# Reading an antibody interface on glycine cleavage system protein H

A glutamate in a surface loop lay where the antibody's two variable domains, VH and VL, met their target, glycine cleavage system protein H from Streptomycetaceae. Around it, VL faced a helix bearing aromatic side chains, while VH faced strands and a partly hydrophobic loop.

Target sequence: MANIPTDRRYADTGEWARWESDGSVTVGFSAPLAKAEDSRDEMLVLVLPEVGRTVRAEEEVDGWESVLRAGQYHSPVGGQVTAVNQQVSEDPGYISFDPYEVWIFKIKPSSRTDFDDLQDAAAYTAYIAEPE

Starting antibody Fv: VH: DVQLQESGPSLVKPSQTLSLTCSVTGDSIDGMMQSWIRKFPGNRLEYMGYVSAMGHILYNPSLKSRISITRDTSKNQYYLDLNSVTTEDTATYYCANGNVEYWGQGTLVTVSA VL: DIVLTQSPATLSVTPGNSVSLSCRASQSVYGSLHWYQQKSHESPRLLIKANTELVSGIPSRFSGSGSGTDFTLSINSVETEDFGMYFCQQTVGNLITFGGGTKLEIK

Backbone model:
Amino acid sequence: MANIPTDRRYADTGEWARWESDGSVTVGFSAPLAKAEDSRDEMLVLVLPEVGRTVRAEEEVDGWESVLRAGQYHSPVGGQVTAVNQQVSEDPGYISFDPYEVWIFKIKPSSRTDFDDLQDAAAYTAYIAEPE
Amino acid sequence: DVQLQESGPSLVKPSQTLSLTCSVTGDSIDGMMQSWIRKFPGNRLEYMGYVSAMGHILYNPSLKSRISITRDTSKNQYYLDLNSVTTEDTATYYCANGNVEYWGQGTLVTVSA
Amino acid sequence: DIVLTQSPATLSVTPGNSVSLSCRASQSVYGSLHWYQQKSHESPRLLIKANTELVSGIPSRFSGSGSGTDFTLSINSVETEDFGMYFCQQTVGNLITFGGGTKLEIK
Repeated sequence: MANIPTDRRYADTGEWARWESDGSVTVGFSAPLAKAEDSRDEMLVLVLPEVGRTVRAEEEVDGWESVLRAGQYHSPVGGQVTAVNQQVSEDPGYISFDPYEVWIFKIKPSSRTDFDDLQDAAAYTAYIAEPE
Repeated sequence: DVQLQESGPSLVKPSQTLSLTCSVTGDSIDGMMQSWIRKFPGNRLEYMGYVSAMGHILYNPSLKSRISITRDTSKNQYYLDLNSVTTEDTATYYCANGNVEYWGQGTLVTVSA
Repeated sequence: DIVLTQSPATLSVTPGNSVSLSCRASQSVYGSLHWYQQKSHESPRLLIKANTELVSGIPSRFSGSGSGTDFTLSINSVETEDFGMYFCQQTVGNLITFGGGTKLEIK
């Protein structure tokens, strides 16, 4: 838990977003979403967006499945998808073991406001500690 | 108390399709990953593929053009089809579930003319 | 593909002595490495999951250690019932792979 990086911001649904020096945003999964603490429930499937797709902030992008669970993930910011991490498509289990180093997709954001509305590390740490 | 049991032919001719059934008792397959594994003469294990709990499929790339794994949750069974077999497909075939925690007893399949 | 290399291929031991079996991965598998035992005429049996978690019903003389790419299965005071094949397995990569196995036999 104490390893929530401070160089990025977090969506309520568990995705992280890091604003890069070139103005792009890199998106990945925080440890709770990535199933990092449940090593026997590793990520098996993650469906990546197509490059060129335009999404809104909080828009559902696609789904994932772990050994025991399934769910969806969302884009933390609005914009156009510019890259996807093909290694994740081939070996999604690495998300579960290295969630803050394994990125999912990159997006050219439509505005800074979506990013500024995300939780910083301290707020997200408090958020995931709440019951329910 | 989950039990798995493989069934199917023990002898298959080259170029034919090997078809096996895995029957599961003691729990439903409808929430579990189901796998096929084989053990060659000489004790080498090969993971053949899975059907995930939600129905997503992964096949070993070395078998991808020849393998099909399917399931029938109403019968609590899942199935292996391996097309165009050769003598190199002679092995003991196992079904397994979860993170390969529960294994069937295995069934020896010999591919011979 | 993640290749798992087990060594030695065969290990001869007198009951009562302790042994260590090695499994090396071609890339990090973190802690997602599992150990199986297969005795003659039996199906593989999971001994240790996630490197260090002893499966219920498995004797405490079995233990796992290591991390990343180098893993060890230890058996303290080997008993005659322990002879057989031992396999490591990784579940990090999308394709699950097994090691080539170590045969533990009576000296």

All structures and binding outcomes described here were predictions, and none was checked by experiment. Residues are numbered sequentially along each chain, not by an antibody scheme, which makes that glutamate target Glu42. In each round, a script applied mutations to the best design so far.

## VL against the aromatic helix

Round 1 changed VL Ser32 to Ala in CDR-L1 and VL Val92 to Ile in CDR-L3. The serine had hydrogen-bonded to target Glu42 and rested on Phe97, and the valine had lain against target Tyr94 and Phe97. Predicted binding improved, and both mutations were kept.

Ala32 gave up the hydrogen bond but stayed on target Phe97, while Ile92 added target Gly93 to the valine's contacts. More nonpolar surface against the helix probably outweighed the lost bond.

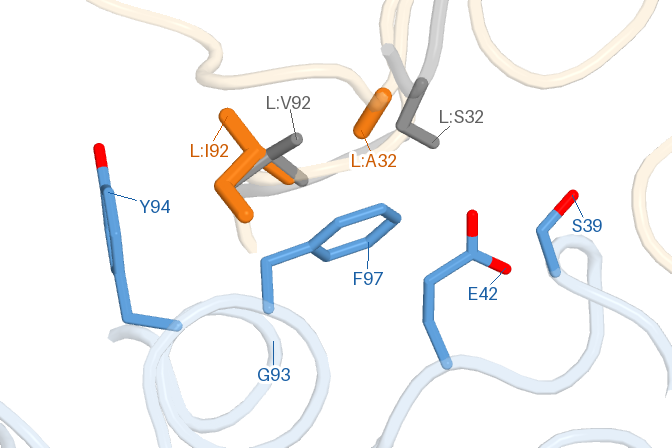
VL Val92 to Ile and Ser32 to Ala near target Glu42, Gly93, Tyr94 and Phe97, with old side chains in gray, new ones in orange and target residues in blue. Throughout, dashed lines are the polar contacts of just the one model drawn; the text counts only contacts that most of the models share.

## CDR-H2 and the target loop after Glu65

In round 2, VH Ala53 to Ile was paired with VL Thr91 to Ser. The alanine's backbone had hydrogen-bonded to target Glu65, and the threonine to target Glu42. The modelled interaction got stronger, so the pair was carried forward.

Ile53 now leaned on target Arg69 in place of that backbone bond, and Ser91 preserved the bond to Glu42. VH Met32 also met target Leu68, and VH Met33 paired its backbone with that of target Val67. A closer fit along this loop may explain the gain.

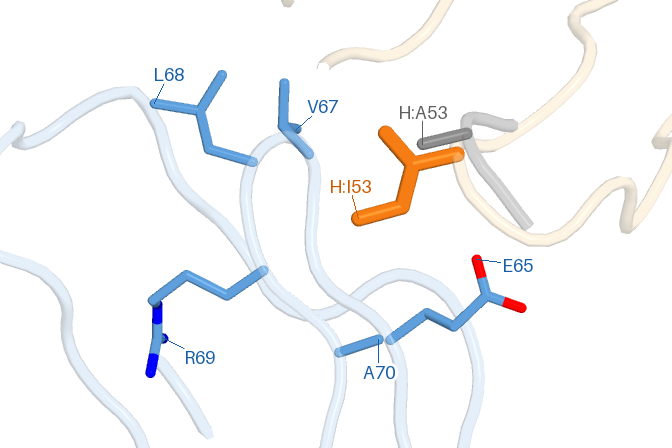
VH Ala53 to Ile beside target Glu65, Val67, Leu68 and Arg69.

Round 3 combined VH Gly31 to Ser, VH Met54 to Arg and VL Gly93 to Ser. The glycines had only grazed target Leu68 and Asp91, respectively. The methionine had covered target Glu65 and Ala70, with a backbone hydrogen bond to Glu65. This variant scored above the best design so far and replaced it.

Arg54 kept the methionine's contacts, Ser31 remained peripheral, and Ser93 hydrogen-bonded to target Asp91. A positive charge near Glu65 and the new polar contact could both have helped.

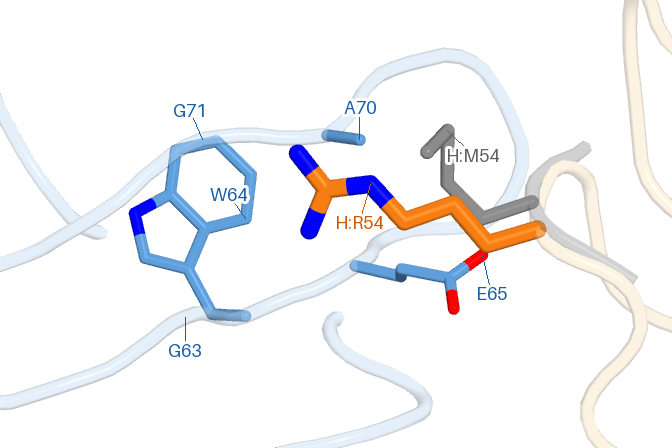
VH Met54 to Arg with target Glu65, Ala70 and Gly71.

## CDR-L3 at target Tyr94 and Phe97

Round 4 brought VL Gly31 to Thr and VL Ile92 to Phe. The glycine had scarcely reached target Phe97, whereas the isoleucine had sat on target Gly93, Tyr94 and Phe97. The result was a predicted gain, and both mutations stayed.

Thr31 remained marginal, and Phe92 covered the same patch as the isoleucine. Some nearby hydrogen bonds disappeared, including that from VL Gln27 to target Tyr94. An aromatic ring plausibly suited its aromatic neighbors, though the contacts alone did not explain the gain.

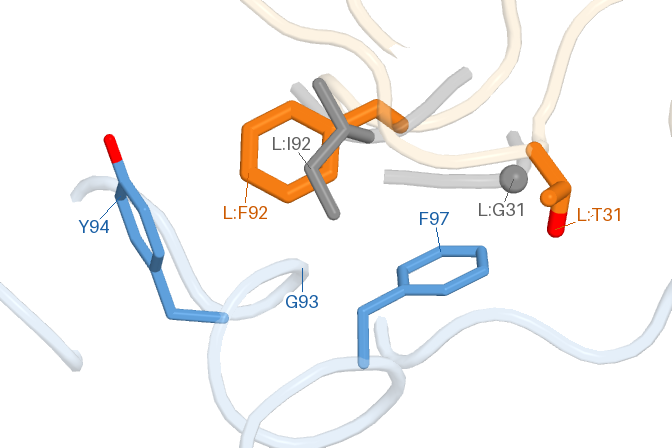
VL Ile92 to Phe and Gly31 to Thr facing target Gly93, Tyr94 and Phe97.

## VH over target Leu44, Val45 and Val67

Round 5 tested VH Met33 to Ala in CDR-H1 and VH His56 to Tyr in CDR-H2. The methionine had spanned target Leu44 and Val67, and the histidine had touched target Val45 and hydrogen-bonded to Glu65. Predicted binding was reduced, and the mutations were dropped.

Ala33 retained only the backbone bond to target Val67. Tyr56 spread over target Val45, Val47 and Glu65 but made no hydrogen bond. Its broader contact apparently did not repay the losses.

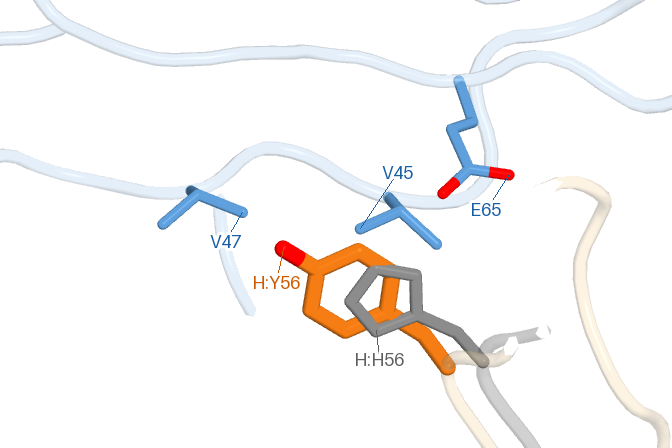
VH His56 to Tyr next to target Val45, Val47 and Glu65.

Round 6 joined VH Met32 to Ile, VH Met33 to Ala and VL Phe92 to Ile. On the target, Met32 had contacted Leu68, Met33 both Leu44 and Val67, and Phe92 the helix. The variant was expected to be a weaker binder and was set aside.

Ile32 reached target Val67 as well as Leu68, and Ile92 stayed on the helix, but Ala33 again lost the side-chain packing. Both designs with this alanine lost ground, suggesting that the methionine's reach mattered, although it was never changed alone.

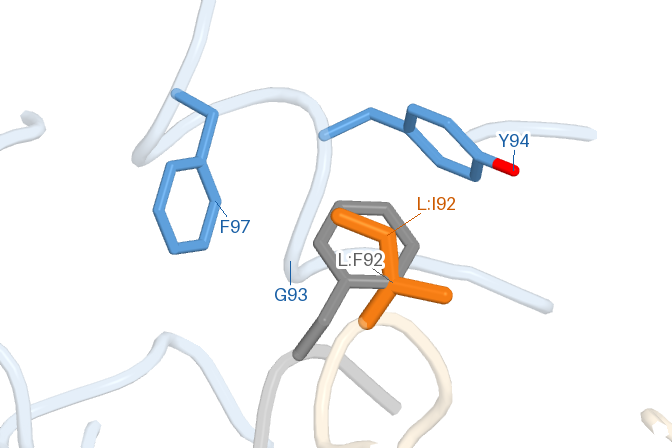
VL Phe92 to Ile against target Gly93, Tyr94 and Phe97.

In round 7, VH His56 to Tyr came with VH Asn99 to Leu in CDR-H3. The histidine had contacted target Val45 and Glu65. The asparagine had touched target Arg40 and Val67, hydrogen-bonding to Glu42 and the Arg40 backbone. The modelled interaction got weaker, and neither mutation was retained.

Tyr56 lay on target Val45 and Val47, and Leu99 kept only Val67. Both had surrendered hydrogen bonds, probably a poor trade beside charged target residues.

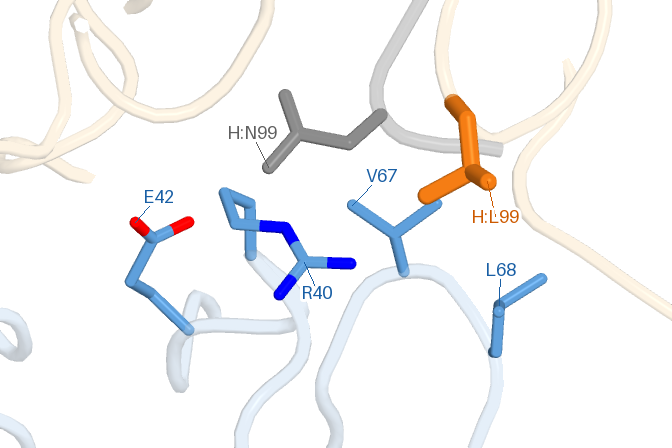
VH Asn99 to Leu among target Arg40, Glu42, Val67 and Leu68.

## VH position 54 and target Glu65

Round 8 made the mutations VH Arg54 to Gly and VL Asn94 to Asp. The arginine had lain along target Glu65 and Ala70, bonding to Glu65 and the Gly71 backbone. The asparagine had touched target Leu44 and bonded to its backbone. A large predicted loss followed, and the pair was discarded.

Gly54 made no lasting contact, Asp94 shifted to target Pro92, and VH Met32 and Met33 came away from target Leu68 and Val67. Removing the arginine may have loosened VH, and the added negative charge may have suited this acidic site poorly.

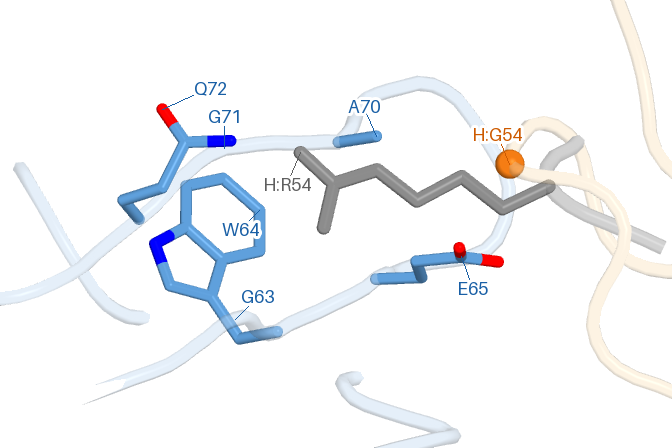
VH Arg54 to Gly near target Glu65, Ala70 and Gly71.

Round 9 tried VH Arg54 to Pro, VH Glu101 to Asn and VL Ser91 to Thr. The arginine had held target Glu65, Ala70 and Gly71, the glutamate had brushed target Arg40, and the serine had bonded to target Glu42. The variant scored far below the best design so far and was rejected.

Pro54 sat on target Leu68, Arg69 and Ala70, Asn101 found no stable partner, and Thr91 hardly reached Glu42. Proline has no backbone amide hydrogen to donate, which could explain the missing bond to Glu65 and part of the decline.

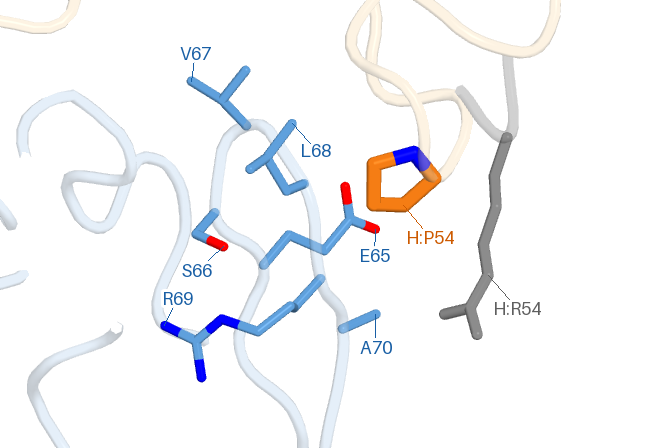
VH Arg54 to Pro by target Glu65 through Ala70, with the old binder superimposed on the new pose.

## Aromatic side chains on the binder

Round 10 changed VH Tyr50 to His and VL Phe92 to Trp. The tyrosine had rested on target Leu44, and the phenylalanine on target Gly93, Tyr94 and Phe97. Predicted binding was sharply reduced, so neither was kept.

The complex could not be modelled reliably, leaving the new contacts unknown. Tryptophan may have been too bulky where Val, Ile and Phe had fitted, but the histidine could equally have been responsible.

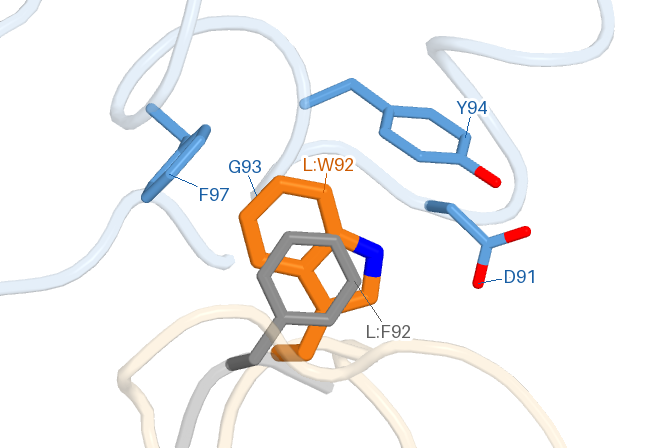
VL Phe92 to Trp with target Asp91, Gly93, Tyr94 and Phe97.

## VL around target Glu42 and Asp91

Round 11 paired VL Ala50 to Gly in CDR-L2 with VL Ser91 to Lys. The alanine had just skimmed target Ser39, and the serine had hydrogen-bonded to target Glu42. This design was expected to be a stronger binder and became the best design so far.

Lys91 formed a salt bridge with target Glu42 and lay against Val67, while VL His34 gained a hydrogen bond to Glu42. Gly50 made only glancing contact with target Arg40. The lysine seemed the likelier contributor, offering both a complementary charge and a nonpolar stem.

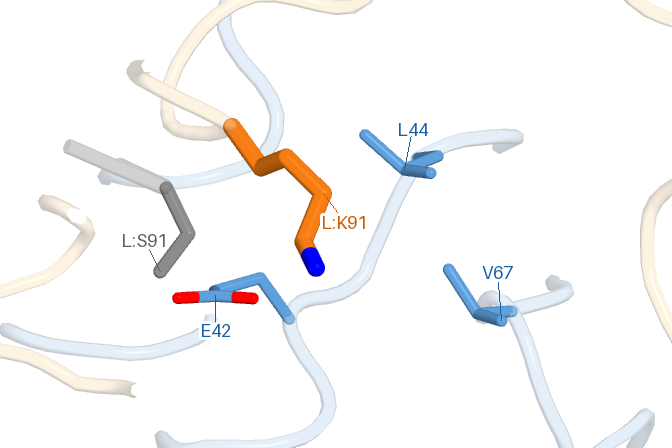
VL Ser91 to Lys beside target Glu42, Leu44 and Val67.

Round 12 altered VL with Glu53 to Asp, Lys91 to Tyr and Phe92 to Gln. Glu53 and Lys91 had formed salt bridges with target Arg40 and Glu42, respectively, and Phe92 had covered the helix and target Asp91. The modelled interaction got much weaker, and the mutations were abandoned.

No trustworthy binding arrangement emerged. Shortening one charged side chain, removing another charge and making position 92 polar could each have contributed.

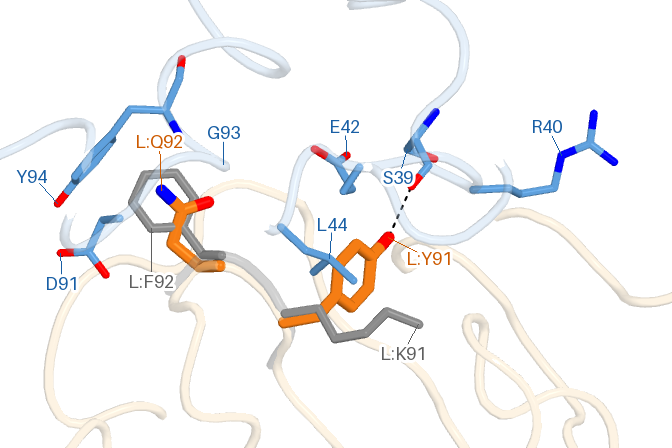
VL Phe92 to Gln and Lys91 to Tyr near target Arg40, Glu42, Gly93 and Tyr94.

Round 13 introduced VL Gln27 to Met and VL Ser93 to Asp. The glutamine had been at the fringe of target Asp91 and Tyr94, and the serine had bonded to target Asp91 and the Glu90 backbone. The predicted loss was large, and the earlier design stood.

Here too the antibody could not be placed with confidence. Repulsion between the new aspartate and those acidic target residues was a reasonable suspect.

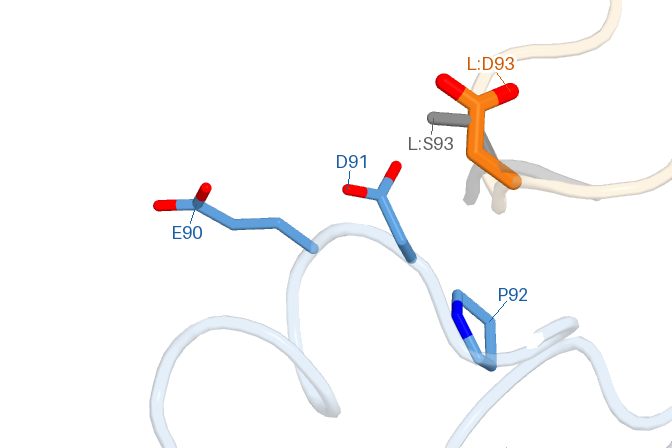
VL Ser93 to Asp next to target Glu90, Asp91 and Pro92.

Round 14 combined VH Ser52 to Pro with VL Gly50 to Asp. The serine had hydrogen-bonded to target Glu65, and the glycine had lightly touched target Arg40. The variant scored below the best design so far and was not adopted.

Pro52 lost the hydrogen bond. Asp50 bonded to target Ser39 but brought its negative charge close to Glu42. Either the missing bond or the repulsion could account for the result.

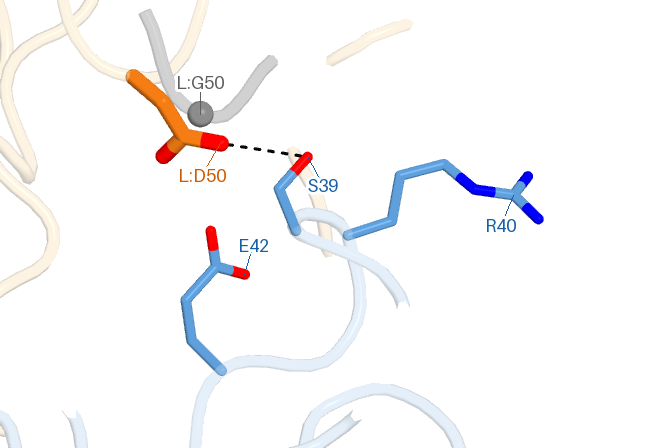
VL Gly50 to Asp facing target Ser39, Arg40 and Glu42.

## The whole interface

The best design overall came from round 11, and its predicted binding was far better than at the start. It carried Ser31, Ile53 and Arg54 in VH, and Thr31, Ala32, Gly50, Lys91, Phe92 and Ser93 in VL.

Final design: VH: DVQLQESGPSLVKPSQTLSLTCSVTGDSIDSMMQSWIRKFPGNRLEYMGYVSIRGHILYNPSLKSRISITRDTSKNQYYLDLNSVTTEDTATYYCANGNVEYWGQGTLVTVSA VL: DIVLTQSPATLSVTPGNSVSLSCRASQSVYTALHWYQQKSHESPRLLIKGNTELVSGIPSRFSGSGSGTDFTLSINSVETEDFGMYFCQQKFSNLITFGGGTKLEIK

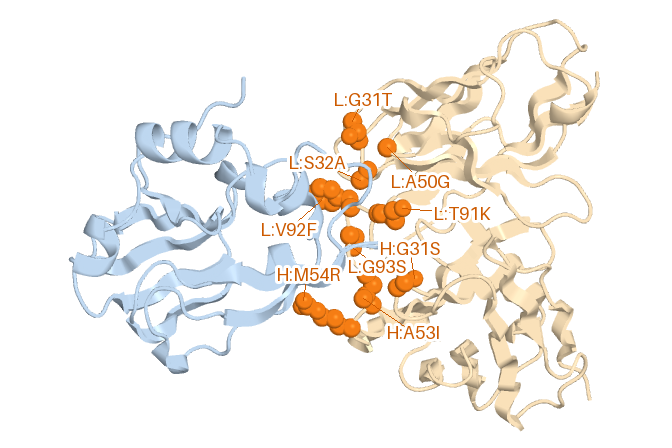
The whole final complex, with the target in pale blue, the binder in pale orange and side chains that differ from the start as orange spheres.

Because mutations always came in groups, preferences at single positions remain inferences. At the target's acidic residues, the predictions favored positive or hydrogen-bonding partners: VL Lys91 and His34 for Glu42, VH Arg54 and Ser52 for Glu65, and VL Ser93 for Asp91. At its nonpolar patches, they favored VL Phe92 against Tyr94 and Phe97, VH Met33 across Leu44 and Val67, and VH Ile53 beside Leu68.

The predictions disfavored designs with aspartate at VL 50, 93 or 94, proline at VH 52 or 54, glycine at VH 54, or alanine at VH 33. They also argued against tryptophan or glutamine at VL 92, and against trading polar contacts for nonpolar bulk at VH 56 and 99.